# Nanobody design review: a DUF4304 domain-containing protein

The starting design is a nanobody (VHH) modelled against a mostly helical face of a DUF4304 domain-containing protein from Phenylobacterium sp. All structures and binding outcomes here come from computation, not experiment.

Target: MTRLSYTKALDRILRPLGFLREGKDWVRTRGDIWHCVNLQKSRIDGGMTANLYCKDLETHRILKSIECDVTLGVIPQYERIGKLIDGVDRWWKNDPNGPVELADAVRVHGLRWFDRVQTLEDQASLWYTRAATASRWNSATLTPLAVTLYRLGALDEALSLFDAPVPRTAVLSWVARGRCVQRWLEGHKRSTRAGR

Starting design: QVQLQESGGGLVQPGGSLRLSCAASGRTDGFRFMSWFRQAPGKEREFVATAAKSSGLTFYADSVQGRFTVSRDNAKNTVYLQMNSLKPEDTAVYYCAILGSNPNTDQWGYWGQGTQVTVSS

Co-folded model of the target and the binder:
Amino acid sequence: MTRLSYTKALDRILRPLGFLREGKDWVRTRGDIWHCVNLQKSRIDGGMTANLYCKDLETHRILKSIECDVTLGVIPQYERIGKLIDGVDRWWKNDPNGPVELADAVRVHGLRWFDRVQTLEDQASLWYTRAATASRWNSATLTPLAVTLYRLGALDEALSLFDAPVPRTAVLSWVARGRCVQRWLEGHKRSTRAGR
Amino acid sequence: QVQLQESGGGLVQPGGSLRLSCAASGRTDGFRFMSWFRQAPGKEREFVATAAKSSGLTFYADSVQGRFTVSRDNAKNTVYLQMNSLKPEDTAVYYCAILGSNPNTDQWGYWGQGTQVTVSS
């Protein structure tokens, strides 16, 4: 019996679910949410793992449309499969069962994660949780959260994210991103009040 | 200067319920989210739930979705956490938090002192 490769094992699980393979990446879009499973090989010892990404394409498009001297956008949210299994970074090395085990982990834990990040509310929760867990707020987290809250109809909550003083340690490009998004939101507040 | 006071923790059997409360005092105008976090021994603090002031939005960690309900009383600046179907893995110190500026720390939030929840048979 020919041993199953990691690529073929992932194809068996992911292709029926609408993923298309592009090299080491399996990609699909559900509604506005881009999903990616990336197969990674360690340069050190040849061990294999999978990385999972999601990205809200509509929030990304909105951020890209905002006038700003610095680049705005959504950095994909990321989880490694081992952390989804049991919180431990996991690599399969020299394991004849590795392809089946990795693919099964992606099927059980990876697809569950994609289901948990699928709605606009899920995206807001994900950004809020990341911001709340970090030692401080920063504009790379605040800007996608703010636009997501705006899309949920929560303009006042979105604006409130920018009420905090800028920390002395803040990266200037992060401050600039925050100011651009804040200004954009403020323009929509005036517009919605006028239309009422 | 914001102070947060949690209450309602205790010992409960698996499957039981508890209701936590957190009252905020001081300058709380402008705060739009009141949140619950928890920390079990030897683990990192994790987000549990949050309630928005005016929009009615609530967000929950995956591990508590469907079992916990967060709500708030804006007139009293108080957030509640109704915890149902409690499991041993819910055992932790539960912290109330408001995300905002705190000039005395590197964190952009105000935190209470915590209340212990123990789920044990």
């Amino acid at each position: 019996m020919t041993r199953l490769s990691y690529t073929k094992a992932l194809d068996r699980i992911l292709r029926p679910l609408g993923f298309l393979r592009e090299g080491k990446d399996w990609v699909r879009t559900r509604g506005d949410i881009w999903h990616c499973v990336n197969l990674q090989k360690s340069r050190i010892d040849g061990g294999m793992t999978a990385n999972l990404y999601c990205k809200d394409l509509e929030t990304h498009r909105i951020l890209k449309s905002i006038e700003c001297d610095v680049t705005l956008g959504v950095i994909p949210q990321y989880e490694r499969i081992g952390k989804l299994i049991d919180g431990v970074d996991r690599w399969w090395k020299n394991d004849p069962n590795g392809p089946v085990e990795l693919a099964d982990a992606v099927r059980v834990h990876g697809l569950r994660w994609f289901d948990r990040v699928q709605t606009l509310e899920d995206q807001a929760s994900l950004w809020y949780t990341r911001a709340a867990t970090a030692s401080r707020w920063n504009s790379a987290t605040l800007t996608p959260l703010a636009v997501t809250l705006y899309r949920l109809g929560a303009l006042d909550e979105a604006l409130s994210l920018f009420d905090a003083p800028v920390p002395r340690t803040a990266v200037l490009s992060w401050v600039a991103r925050g100011r651009c998004v804040q200004r954009w939101l403020e323009g929509h507040k005036r517009s919605t009040r006028a239309g009422r | 200067q914001v102070q947060l006071q949690e209450s309602g923790g205790g010992l409960v059997q698996p499957g039981g319920s508890l209701r936590l409360s957190c009252a905020a005092s001081g300058r709380t105008d402008g705060f739009r989210f009141m949140s619950w976090f928890r920390q079990a021994p030897g683990k990192e603090r994790e987000f549990v739930a949050t309630a928005a002031k005016s929009s009615g939005l609530t967000f929950y960690a995956d591990s508590v979705q469907g079992r916990f309900t967060v709500s708030r009383d804006n007139a009293k600046n108080t957030v509640y956490l109704q915890m149902n179907s409690l499991k041993p893995e819910d055992t932790a110190v539960y912290y109330c938090a408001i995300l905002g500026s705190n000039p005395n720390t590197d964190q952009w939030g105000y935190w209470g002192q915590g209340t212990q929840v123990t789920v044990s048979s």

Numbering runs sequentially along each chain, not by an antibody scheme. The binder's Phe33, Ser35, Phe47 and Thr50 gather around target Tyr128, while the backbone of binder residues 53–55 in CDR2 hydrogen-bonds to target Glu157. Binder Phe59 lies against target Ala124, Ser125 and Leu149, and binder Asp62 forms a salt bridge with target Arg116. CDR3 reaches target Ala132, Arg136 and Ala164.

## 1. A52L+L99F

A52L+L99F is predicted to be favorable for binding. In CDR2, Leu52 rests on target Glu157, as alanine did. In CDR3, Phe99 gives up leucine's contact with target Ala132 and only grazes Tyr128. Binder Phe33 gains target Leu161, and binder Pro103 gains target Ala132. Packing may improve overall, but neither mutation can be credited alone. Both are carried forward.

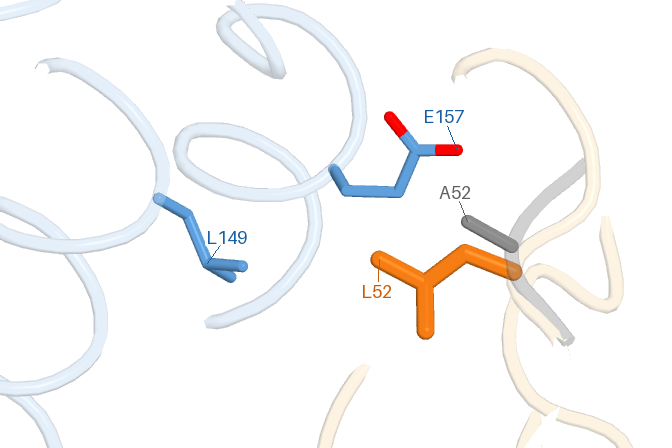
A52L beside target Leu149 and Glu157, with the old side chain gray, the new one orange and target residues blue. Throughout, dashed lines are the polar contacts of just the one model drawn; the description keeps to bonds found in a majority of the models.

## 2. L52Y

Under L52Y, predicted affinity falls sharply. Leucine fits against target Glu157, whereas tyrosine leaves the binder without a reliable pose. The rigid ring is probably too bulky for this spot, and Leu52 stays.

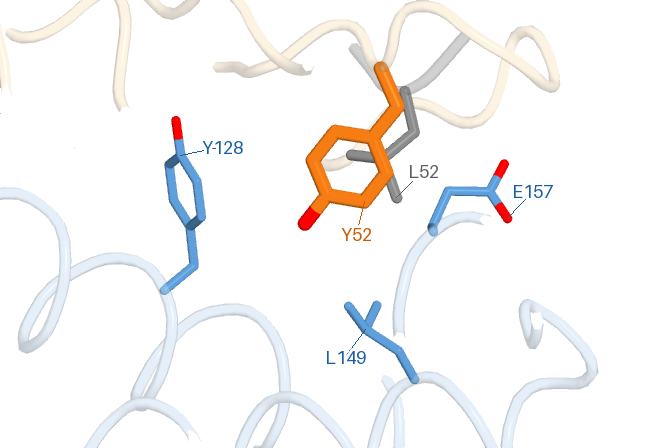
L52Y with target Tyr128, Leu149 and Glu157.

## 3. F33L+D106G+W108F

The F33L+D106G+W108F mutant is expected to bind more weakly than the running best. In CDR1, Leu33 keeps target Leu161 but loses Tyr128 and Glu157. In CDR3, position 106 has no stable contact either way, and position 108 moves from target Ala164 and Pro165 to Ala132. The pose shifts, breaking the salt bridge to target Arg116. Losing the ring at 33 is a plausible but unisolated cause.

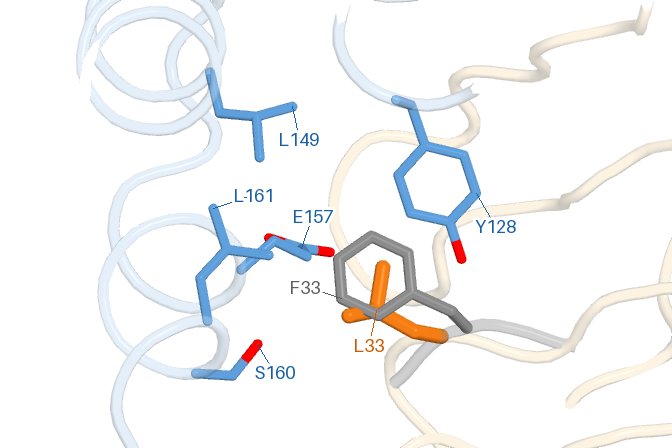
F33L with target Tyr128, Glu157 and Leu161.

## 4. L52K+S55V

Introducing L52K+S55V is predicted to lower binding greatly. No dependable pose remains to replace Leu52's packing and Ser55's backbone hydrogen bond, both with target Glu157. Lysine might seem a natural partner for glutamate, but burying its charge could be costly, and branched valine could strain the loop.

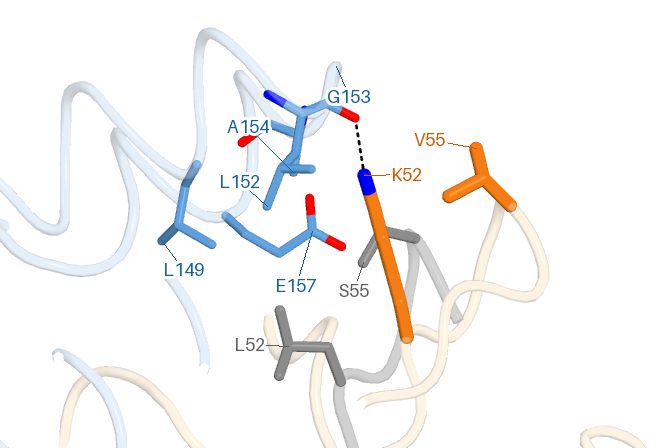
L52K+S55V with target Leu149, Ala154 and Glu157.

## 5. F33W

Against the target, F33W performs worse than the running best in the model. Tryptophan keeps target Tyr128 and Glu157 but trades Leu161 for Leu149. Binder Pro103 loses packing, and binder Asn104 loses its hydrogen bond to the backbone of target Ala131. The larger ring may disturb its neighbors.

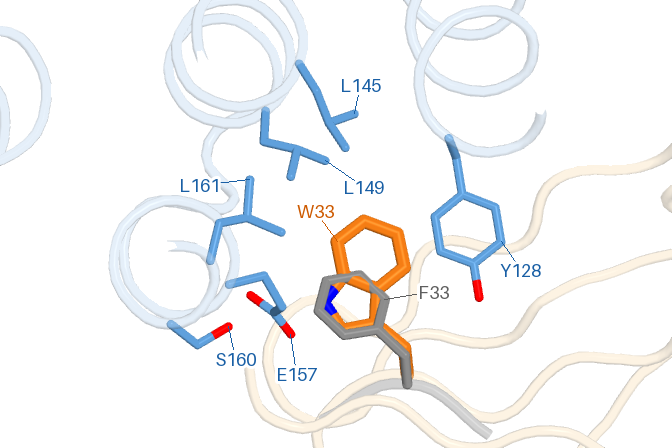
F33W with target Tyr128, Leu149, Glu157 and Leu161.

## 6. G109M

G109M yields a binder predicted to grip the target more firmly. Glycine at this CDR3 position makes no lasting contact, while methionine lies on target Ala132. The pose shifts: binder Phe33, Phe99 and Trp108 gain target Leu149, Leu161 and Trp137, respectively, as binder Pro103 lets go. The added nonpolar contacts likely outweigh that loss, and this mutant becomes the running best.

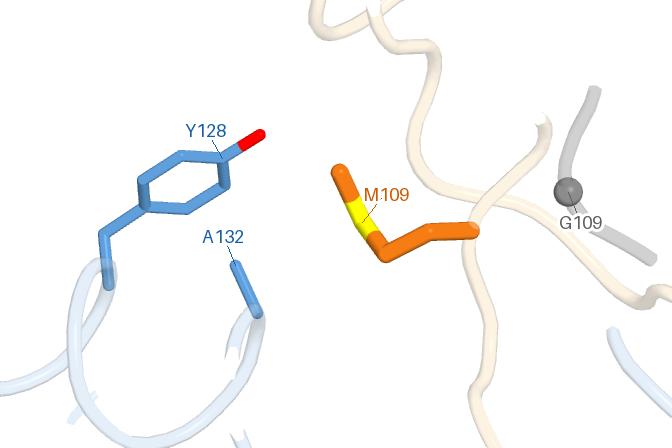
G109M with target Tyr128 and Ala132.

## 7. F59V

F59V is strongly unfavorable for predicted binding. Phe59 in CDR2 spans target Ala124, Ser125, Leu149 and Leu152, and with valine the model finds no convincing pose. Valine is hydrophobic too, but probably too short to cover this patch.

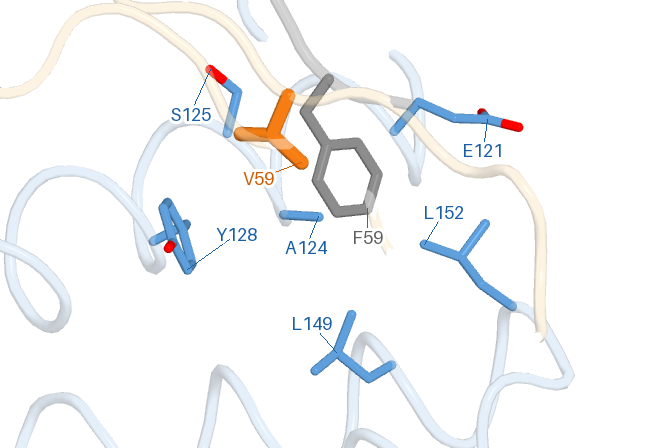
F59V with target Ala124, Ser125, Leu149 and Leu152.

## 8. L52G

Under L52G, computed affinity drops steeply. Glycine hardly reaches target Glu157, and binder Phe33 loses target Leu161, although binder Ser55 adds a hydrogen bond to the glutamate. Removing the side chain probably leaves a gap and loosens CDR2.

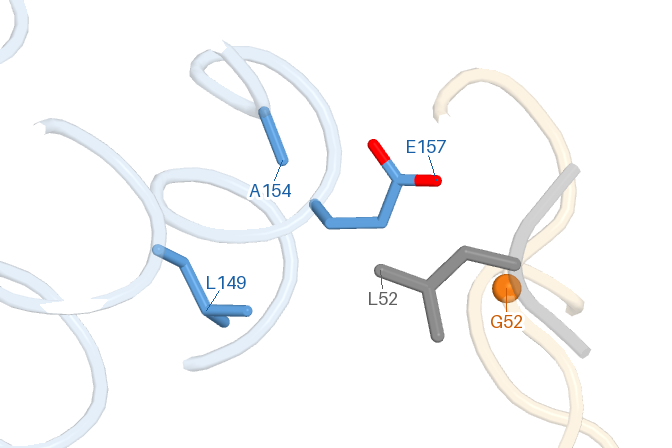
L52G with target Leu149, Ala154 and Glu157.

## 9. L52Y

L52Y, now in the Met109 background, is predicted to bind far more weakly than the running best. Leucine's contact with target Glu157 again gives way to an unresolved pose, suggesting that the rearranged interface still has no room for tyrosine.

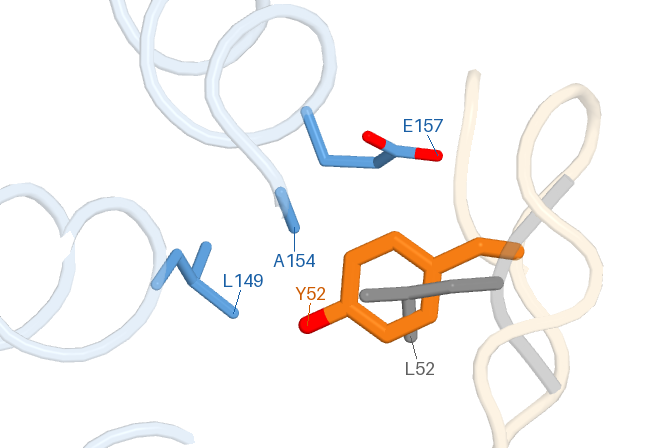
L52Y with target Leu149, Ala154 and Glu157.

## 10. K53R+W108F

Introducing K53R+W108F leaves predicted binding about the same. Position 53 bonds to target Glu157 through its backbone, which arginine preserves. Phe108 keeps tryptophan's contact with target Trp137 and adds Leu142. Both swaps conserve the chemistry, and neither is carried forward.

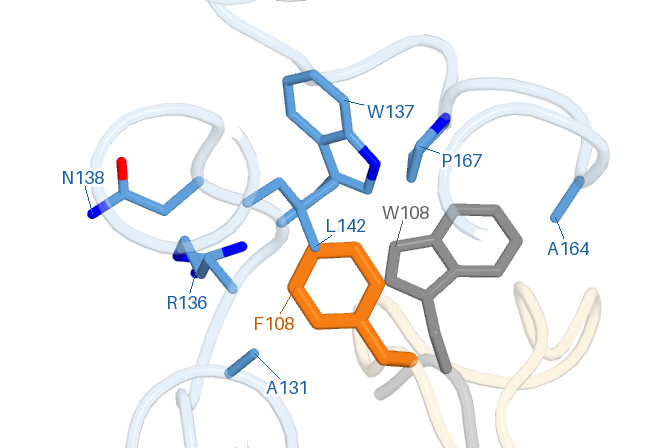
W108F with target Arg136, Trp137 and Leu142.

## 11. F33S+L52N+D106E

F33S+L52N+D106E performs far worse than the running best in the model. Beforehand, binder Phe33 and Leu52 pack around target Glu157, and binder Asp106 skims target Ser135, Arg136 and Trp137. The mutant has no trustworthy pose. Making two central nonpolar residues polar is the likely cost, though the mutations cannot be separated.

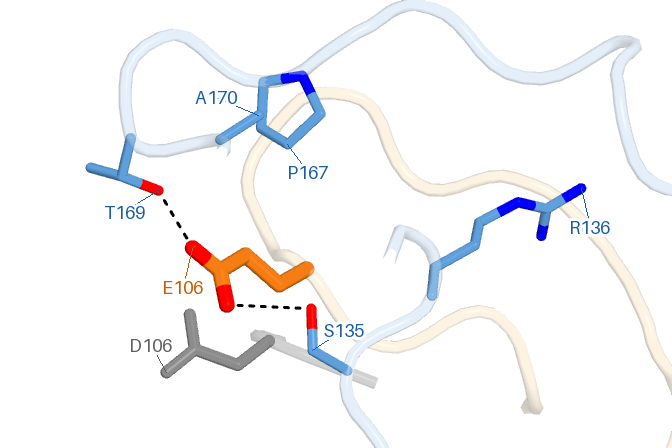
D106E with target Ser135, Arg136 and Pro167.

## 12. R32S+D106G+W108F

R32S+D106G+W108F yields a firmer predicted grip. In CDR1, Ser32 keeps arginine's contact with target Glu157 and hydrogen-bonds to target Ser160, where arginine only packed. Gly106 remains peripheral, and Phe108 leaves target Trp137 to brush Ala134 and Arg136. Binder Ser54 gains target Asp156, and binder Ser55 adds a hydrogen bond to target Glu157. This richer polar network may explain the gain, but no single mutation is isolated. All three are carried forward.

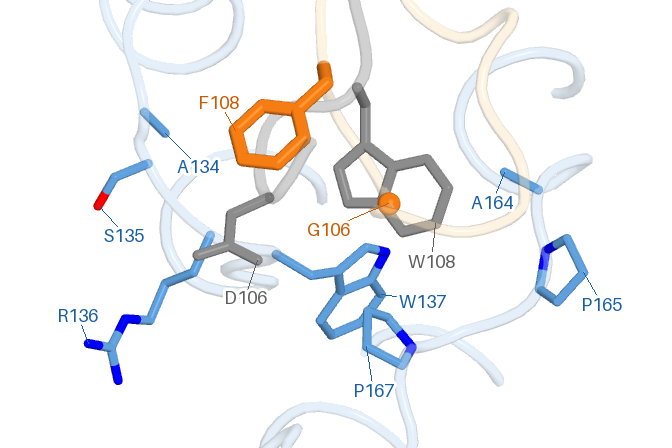
D106G+W108F with target Ala134, Arg136, Trp137 and Pro167.

## 13. S32R+F33L

S32R+F33L is predicted to be unfavorable. Arg32 still touches target Ser160 but loses the hydrogen bond and the Glu157 contact. Leu33 holds target Tyr128 and Glu157 while releasing Leu149 and Leu161. Binder Thr50 and Ser55 each lose a contact too. Either mutation could be responsible.

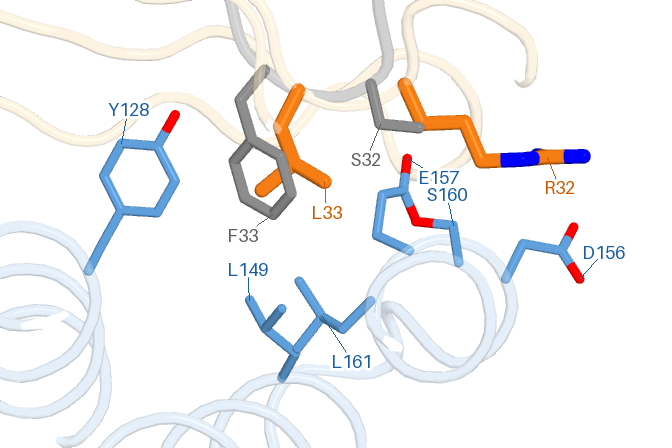
S32R+F33L with target Tyr128, Glu157, Ser160 and Leu161.

## 14. F33Y+F59Y+F99Y

Under F33Y+F59Y+F99Y, modelled affinity falls a long way. The three phenylalanines cover target Tyr128 and a nonpolar surface including Leu149, Leu152 and Leu161, while the tyrosines give no credible pose. At least one added hydroxyl probably clashes or is buried without a partner.

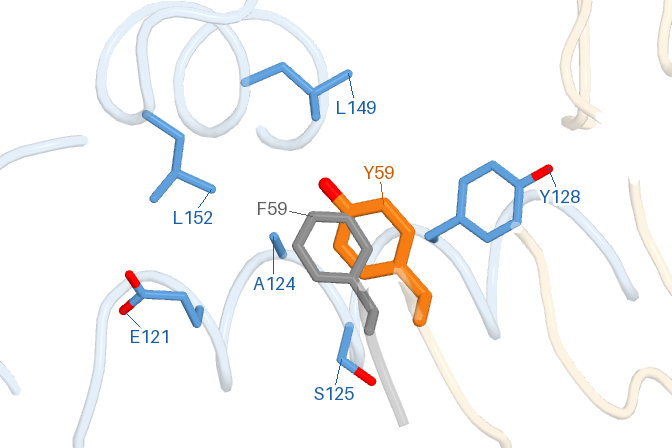
F59Y with target Ala124, Tyr128, Leu149 and Leu152.

## 15. F33W

F33W is again expected to bind more weakly than the running best. Tryptophan retains target Tyr128 and Leu149 but loses Glu157 and Leu161, and binder Ser32 loses its hydrogen bond to target Ser160. Losing Leu161 in both backgrounds suggests that phenylalanine's shape fits better.

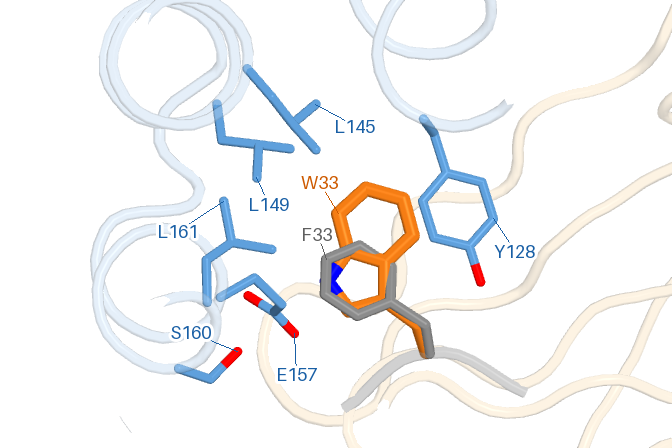
F33W with target Tyr128, Leu149, Glu157 and Leu161.

## 16. L52V+K53N

Introducing L52V+K53N lowers predicted binding. Val52 still meets target Glu157, but Asn53 loses the backbone hydrogen bond to it. Binder Ser54 gains a bond to that glutamate, yet CDR2 loses packing on target Ala154 and Asp156. The loop seems to sit less snugly.

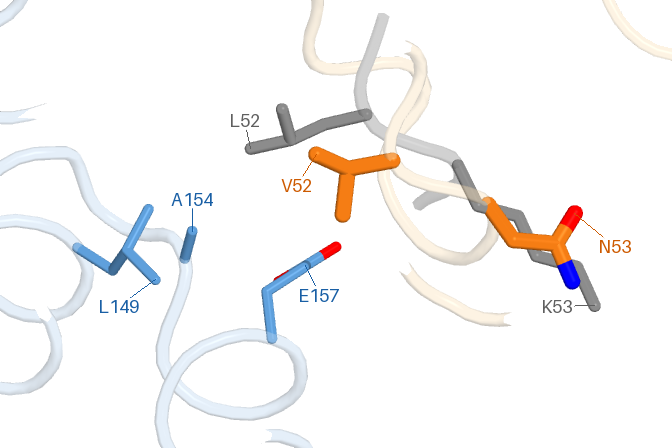
L52V+K53N with target Leu149, Ala154 and Glu157.

## 17. S32T+L52S+S55T

S32T+L52S+S55T performs worse than the running best in the model. Thr32 reproduces serine's contacts, Ser52 adds a hydrogen bond to target Glu157, and Thr55 keeps its bonds there but leaves target Ala154. Binder Lys53 loses its backbone bond, and binder Phe33 loses target Leu161. The extra hydrogen bond apparently cannot repay these losses.

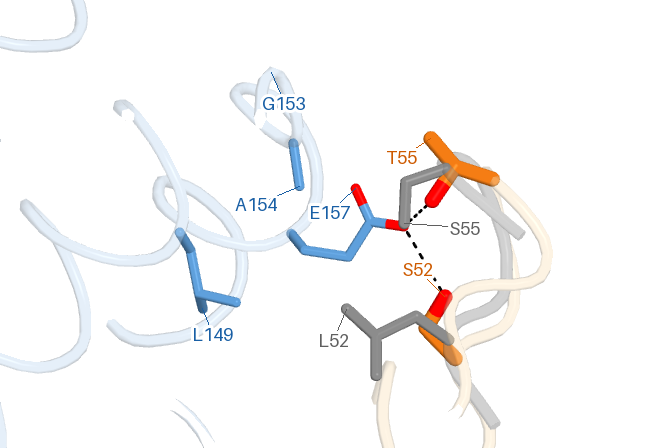
L52S+S55T with target Leu149, Ala154 and Glu157.

## The final design

The best design is mutant 12, which carries R32S+A52L+L99F+D106G+W108F+G109M relative to the start. It is predicted to bind far better than the starting design, with a confidently modelled interface.

Final design: QVQLQESGGGLVQPGGSLRLSCAASGRTDGFSFMSWFRQAPGKEREFVATALKSSGLTFYADSVQGRFTVSRDNAKNTVYLQMNSLKPEDTAVYYCAIFGSNPNTGQFMYWGQGTQVTVSS

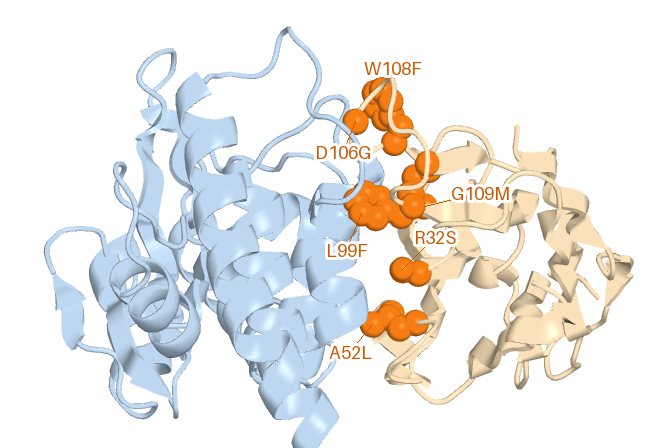
The final complex, with the target pale blue, the binder pale orange and side chains that differ from the start as orange spheres.

## What this target wants

The predictions favor nonpolar cover over target Tyr128, Leu149, Leu152 and Leu161, supplied by phenylalanines at binder positions 33, 59 and 99. Methionine at 109 extends that cover to target Ala132, and is the only gain traced to a single mutation.

Around target Glu157, they favor leucine at binder 52 and a CDR2 backbone that keeps its hydrogen bonds from 53–55. The best design also has a small hydroxyl side chain at 32 for target Ser160, and retains the salt bridge from binder Asp62 to target Arg116, though neither is tested alone. Binder positions 106 and 108 appear more forgiving.

The predictions argue against tryptophan at 33, valine at 59, and glycine or tyrosine at 52. With less certainty, because the mutations come in combinations, they also discourage shrinking residue 33, placing polar or charged side chains at 52, and turning the three phenylalanines into tyrosines.